Client: What stands out at this site on bacterial chorismate mutase?

Consultant: A helix glutamate that three side chains of the starting nanobody reach at once. Every effect we discuss is computed from predicted structures, and neither structures nor outcomes have been confirmed by experiment.

Client: Here is the target: MKVIRGAITTENTREDIFKDTVILIEEIMRRNGLKKENLISIFFSATKDLTAAYPAEAVRKEMEFDDVPMMCFQEMEVNGSLPKCIRVAIFTNIDEKQEVKHVYLKEAKNLRPDLA

And the starting nanobody: EVQLQESGGGLVQAGGSLRLSCAASGSDVYILKMGWYRQAPGKQREVVAVIYNYRDAEYVDSVKGRFTISRDNAKNTVYLQMNSLKPEDTAVYYCNVNAWYGKKTSEWGKGTLVTVSS

Predicted structure:
Amino acid sequence: MKVIRGAITTENTREDIFKDTVILIEEIMRRNGLKKENLISIFFSATKDLTAAYPAEAVRKEMEFDDVPMMCFQEMEVNGSLPKCIRVAIFTNIDEKQEVKHVYLKEAKNLRPDLA
Amino acid sequence: EVQLQESGGGLVQAGGSLRLSCAASGSDVYILKMGWYRQAPGKQREVVAVIYNYRDAEYVDSVKGRFTISRDNAKNTVYLQMNSLKPEDTAVYYCNVNAWYGKKTSEWGKGTLVTVSS
């Protein structure tokens, strides 16, 4: 089992949260060669300033992940942390020997500048 | 709006090959999926092939093994390689793109005619 992490920044509208969540998940899947069958569960967090939609709803509706368990959490408030940020951890059934590629997009690249 | 430019149709003999192209243009577009559909005279438009960002391409059974859909993400272009063409493949072929462009959109090309002679 391998866990893949990622993050993206967005704007607090339903449309932007949906779009940016889908971009993040699709990029994680593409870079790691994932199919829907590889997904065990997906956990999101969103910063307090993102209130217009659930990231999990975007994935369920736009990517049709009907039977992938998902949960959304509010991210901890930490002074100086990146605002308007959606973070994700994807639990997968891929081979333990497979190299994992974590994905940080838009302003969330600042969380892992070494990964670009 | 997302704009589509189709090319590659024409007349070909049975057993021959054609490659269709469809380029999607527009700044700040995020393409969700691209596909080829076809409409034979007197018939309803049917799906031929669909390509996604993350999952396997899908094909109608009648073209599996003969047609290959592919995309060039740098050019936002989808291709349909059509091999071992049969007269029943004769149709107008339409490109469809589902994308985020300010909002979620679904756009259709004007179509390109493929005629397969026996």

How do they meet?

Consultant: Numbering sequentially along each chain, that glutamate is target E26. Binder Y30 in CDR1 and N53 in CDR2 hydrogen-bond to it, and Y54 packs against it. Binder D56 pairs with target K35, while W100 and K104 in CDR3 lie by target E15 and E62. Each trial is compared with the best design so far, the reference.

Client: Does Y54W cost us any predicted binding?

Consultant: No, it brings a large predicted gain and becomes the reference. The tyrosine packs on target E26, M29, M63 and F65. Tryptophan keeps these and adds R30 and K35, though its position loses a hydrogen bond to the M63 backbone and binder K104 loses one to E15. The broader ring probably covers this largely hydrophobic patch better.

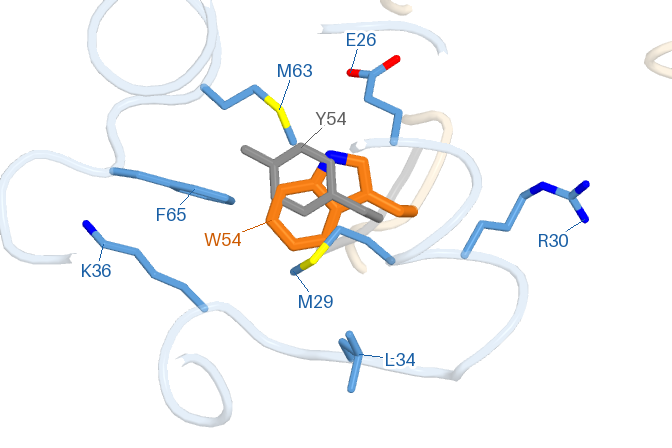
Y54W near target M29, M63 and F65, with the old side chain gray, the new one orange and target residues blue. The close-ups each come from a single predicted structure, whose polar contacts are dashed; only those that persist from model to model count as bonds in the text.

Client: Might N53S be expected to bind more poorly?

Consultant: Yes, much more poorly. Serine keeps asparagine's hydrogen bond and packing with target E26. Binder W54 loses target R30, while binder R55 gains a salt bridge to E64. These small shifts don't explain the drop. N53 stays.

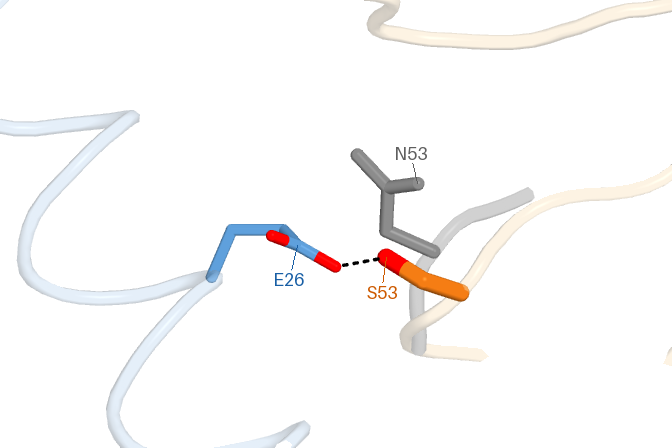
N53S beside target E26, with the old binder laid onto the new pose.

Client: Can you tell me whether Y30K, L32F, N53F and W54Y together damage the interface?

Consultant: Yes, predicted binding suffers badly, and the binder has no reliable placement. The mutations remove the hydrogen bonds from binder Y30 and N53 to target E26, enlarge the barely engaged L32 and undo the tryptophan. None can be blamed individually.

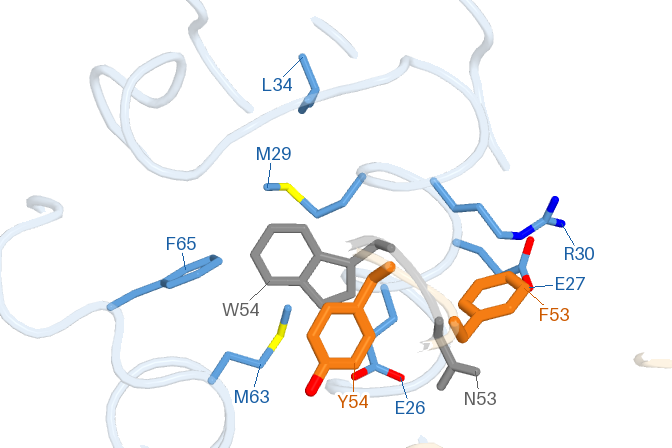
W54Y and N53F near target E26, M29 and M63, overlaid on the earlier pose.

Client: Would W54E bind more weakly than the reference, or more strongly?

Consultant: Far more weakly, by prediction, with no dependable pose. A broad ring against target M29, M63 and F65 gives way to a carboxylate, which plausibly covers them poorly and is repelled by E26.

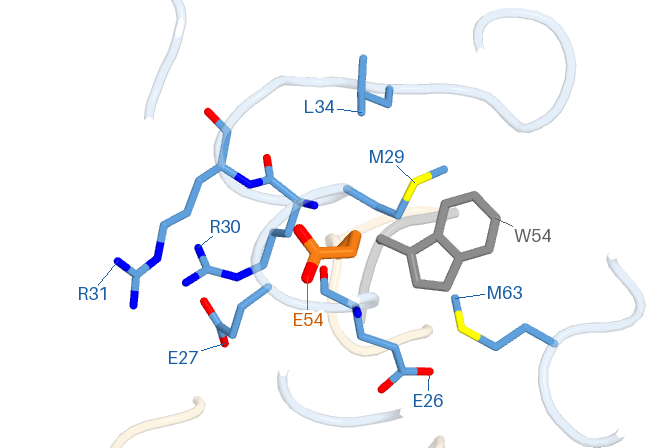
W54E near target E26, M29 and M63, overlaid on the earlier pose.

Client: Is there a predicted cost to combining N53D, W54Y and K103G?

Consultant: Yes, a heavy one, and the docking becomes uncertain. Aspartate would put a negative charge where asparagine bonds to target E26, and tyrosine offers less surface than tryptophan. Binder K103 only grazes target E15. Their separate effects are unknown.

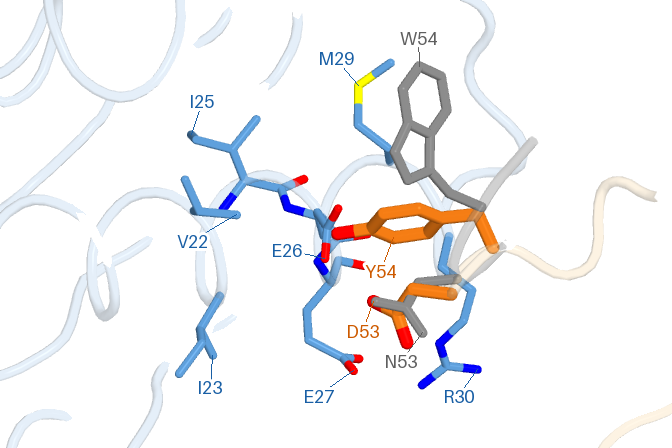
W54Y and N53D near target E26, M29 and R30, overlaid on the earlier pose.

Client: Should we expect poorer binding from K104R?

Consultant: No, it should bind better, and it becomes the reference. This CDR3 position keeps its salt bridge to target E62, loses its packing there and regains the backbone hydrogen bond to E15. Arginine's longer reach may let it satisfy both glutamates.

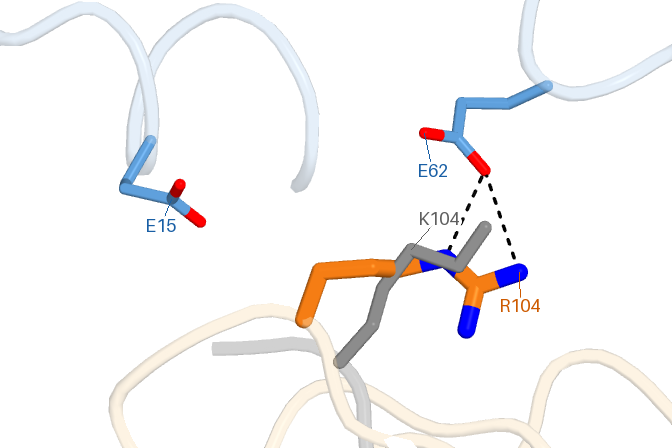
K104R with target E15 and E62.

Client: Do Y30K, L32E and R104P together harm the interface?

Consultant: Yes, predicted binding falls sharply, with no trustworthy pose. Binder Y30's ring leaves target I23, a new acid lands near E26 and E62, and proline cannot form R104's salt bridge. Any of these could contribute.

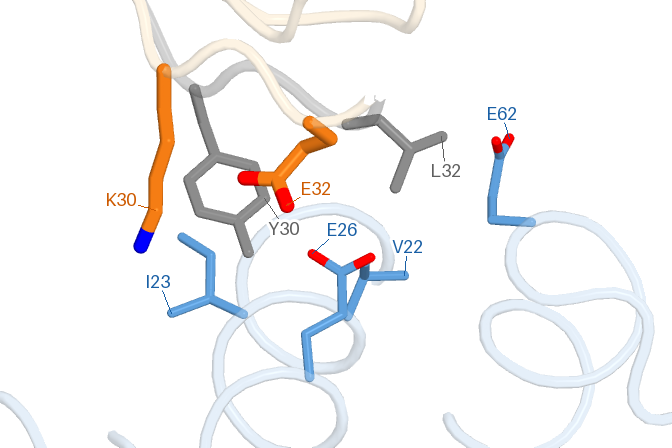
Y30K and L32E near target V22, I23, E26 and E62, overlaid on the earlier pose.

Client: With I31V, L32H, K33L and N53S, is binding weaker or stronger?

Consultant: Stronger, the prediction says, so all four enter the reference. Leucine at binder position 32 only brushes the target, whereas histidine packs on V22 and E62 and hydrogen-bonds to E26 and the E62 backbone. S53 keeps the E26 bond, and positions 31 and 33 make no lasting contact before or after.

Binder W54 leaves target E26 and R30 but gains hydrogen bonds to E64 and the backbones of K36 and M63, while binder R55 loses its bond to M63. Histidine is a tempting explanation, but it isn't isolated. Since N53S fares badly alone, its effect seems to depend on its neighbours.

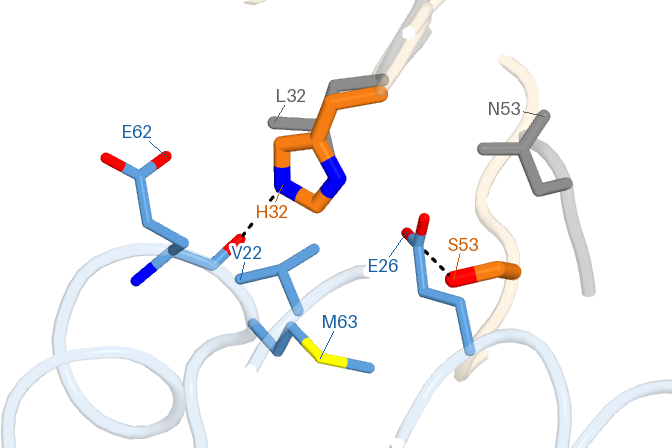
L32H and N53S with target V22, E26, E62 and M63.

Client: Do H32L, S53D and W54Y together cost predicted binding?

Consultant: Yes, a great deal, and no convincing pose emerges. Leucine cannot make histidine's side-chain hydrogen bonds, aspartate would face target E26, and the ring at binder position 54 shrinks. We can't apportion the loss.

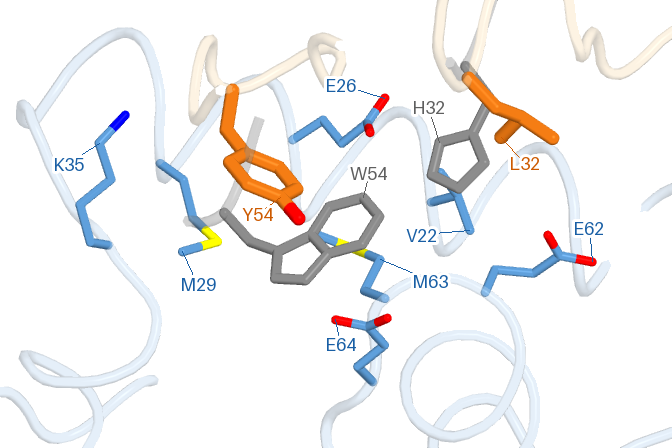
W54Y and H32L near target V22, E26, E62 and M63, overlaid on the earlier pose.

Client: Might H32N alone be expected to bind more poorly?

Consultant: Yes, far more poorly, and its placement is unresolved. Asparagine is polar too, but may be too short to link target E26 with the E62 backbone while packing on V22. Earlier references manage with leucine, so this need for histidine may be particular to the present loops.

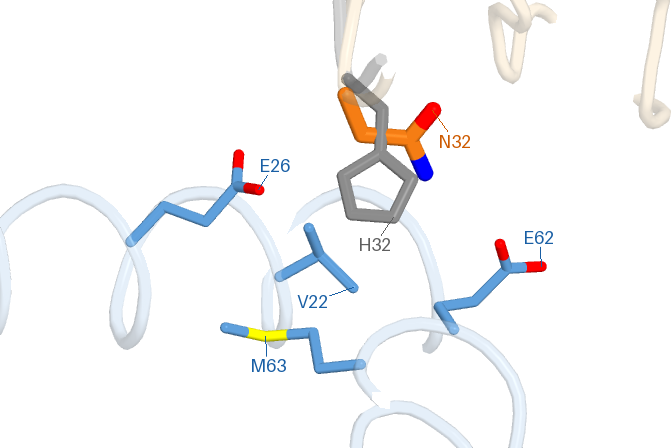
H32N near target V22, E26 and E62, overlaid on the earlier pose.

Client: Can you say whether Y30N, V31Y, S53N and K103R damage the interface?

Consultant: Yes, modelled binding suffers greatly, leaving no reliable pose. Losing binder Y30's packing on target I23 and E26 is one suspect. But the set also adds bulk at the noncontacting position 31 and alters residues touching target E26 and E15, so the cause stays open.

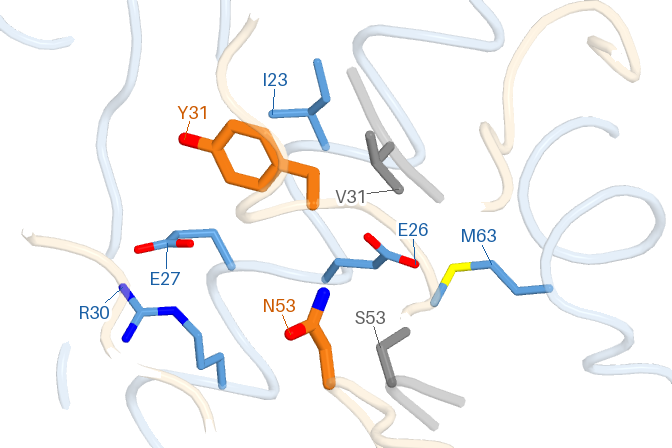
S53N and V31Y near target I23, E26 and R30.

Client: Would Y30R come out weaker or stronger than the reference?

Consultant: Much weaker, most likely, with no settled pose predicted. Arginine could in principle pair with target E26, but tyrosine both bonds to it and packs on I23. I infer that a favourable charge cannot replace that combination.

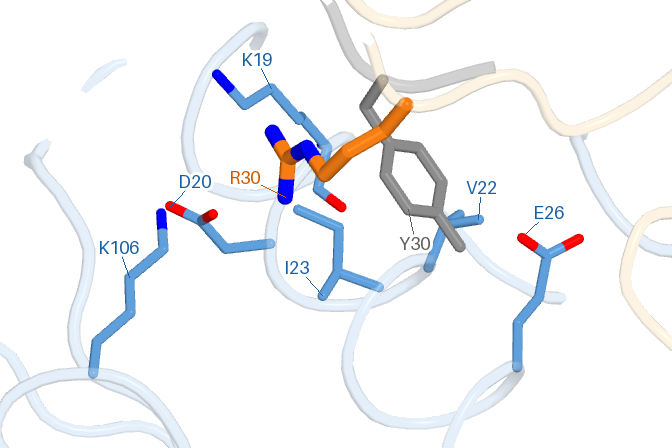
Y30R near target K19, I23 and E26, overlaid on the earlier pose.

Client: Do we lose predicted binding with Y30L, S53I and R104E?

Consultant: Yes, a lot, and the binder's position becomes uncertain. Two hydroxyls that bond to target E26 disappear, and the salt-bridge partner of E62 turns acidic. Each looks unfavourable, though none is tested alone.

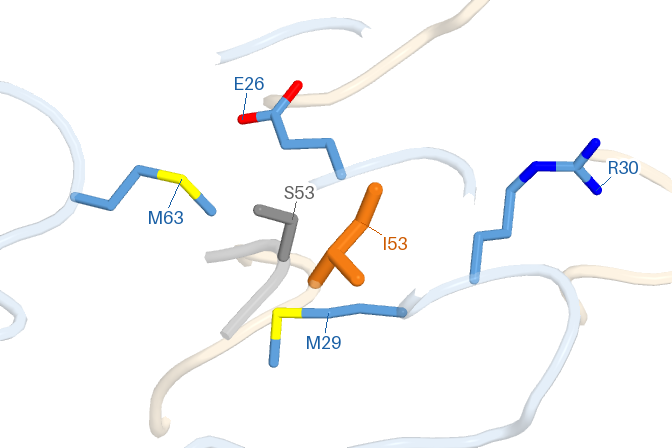
S53I near target E26, M29, R30 and M63.

Client: Is D56S expected to bind more poorly?

Consultant: Yes, though the predicted loss is more moderate. Binder D56 now only skims target K35, and serine makes no steady contact. Binder W54 returns to target E26 and R30, losing its bonds to the K36 and M63 backbones, and S53 packs less on E26. The aspartate may help position CDR2, and it stays.

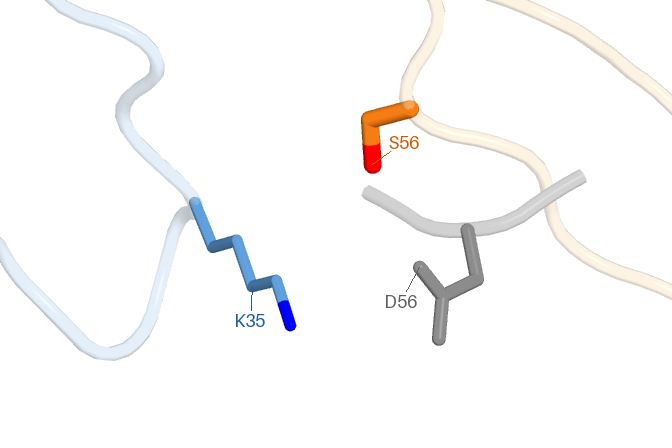
D56S beside target K35.

Client: Would R55K, N98V and K103G together damage the interface?

Consultant: No, predicted binding benefits, and all three join the reference. Binder K55 keeps arginine's salt bridge to target E64, position 98 has no steady contact either way, and glycine gives up most of K103's contact with E15. The contacts don't account for the gain.

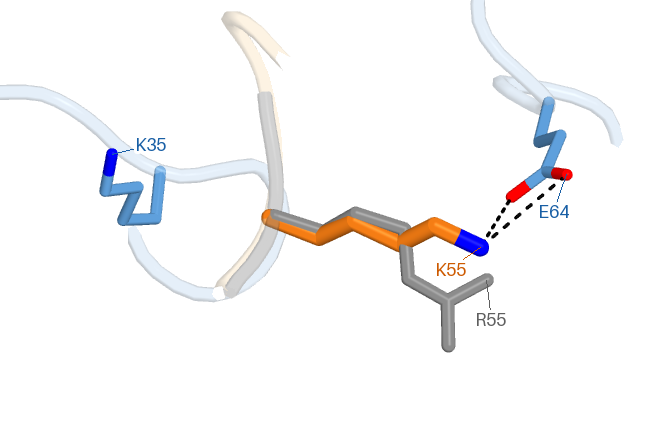
R55K with target K35 and E64.

Client: Would Y30F, W54V and W100N bind more weakly or more strongly?

Consultant: Far more weakly, by prediction, and without a credible pose. Phenylalanine lacks the hydroxyl for target E26, valine is small for the M29, M63 and F65 patch, and asparagine removes the ring lying on F18, K19 and V22. The shares of the loss are unknown.

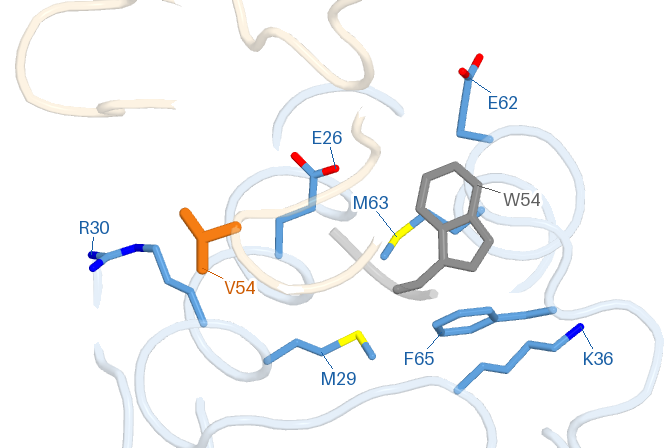
W54V near target M29, M63 and F65, overlaid on the earlier pose.

Client: Which design comes out best overall?

Consultant: The one carrying I31V, L32H, K33L, N53S, Y54W, R55K, N98V, K103G and K104R. Its interface is confidently modelled, and it is predicted to bind far better than the start: EVQLQESGGGLVQAGGSLRLSCAASGSDVYVHLMGWYRQAPGKQREVVAVIYSWKDAEYVDSVKGRFTISRDNAKNTVYLQMNSLKPEDTAVYYCNVVAWYGGRTSEWGKGTLVTVSS

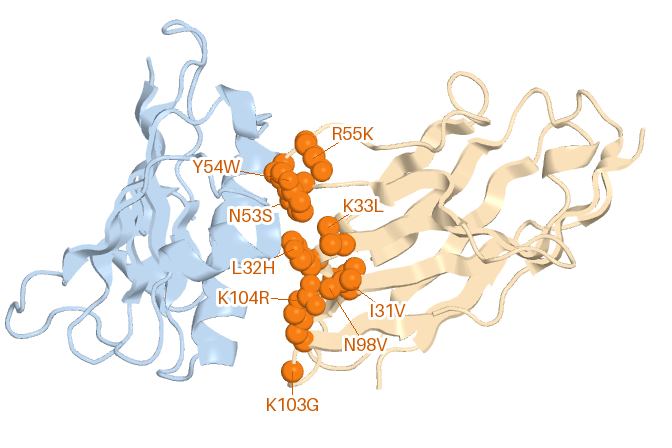
The final complex, with the target pale blue, the binder pale orange and side chains that differ from the start as orange spheres.

Client: So what does this target want from a binder?

Consultant: The predictions favor hydrogen-bond donors around target E26: tyrosine at binder position 30, which also packs on I23, histidine at 32 and, in that company, serine at 53. They favor tryptophan at 54, over target M29, M63 and F65. The best design also keeps W100 over target F18, K19 and V22, although that residue is never mutated alone.

Around this core, they favor arginine at binder position 104 for target E62 and retaining D56 near K35, with a positive side chain at 55 pairing with E64. They disfavor an acid at 54, arginine at 30, asparagine in place of H32, and combinations that strip away aromatic rings or bring negative charge toward the target's glutamates.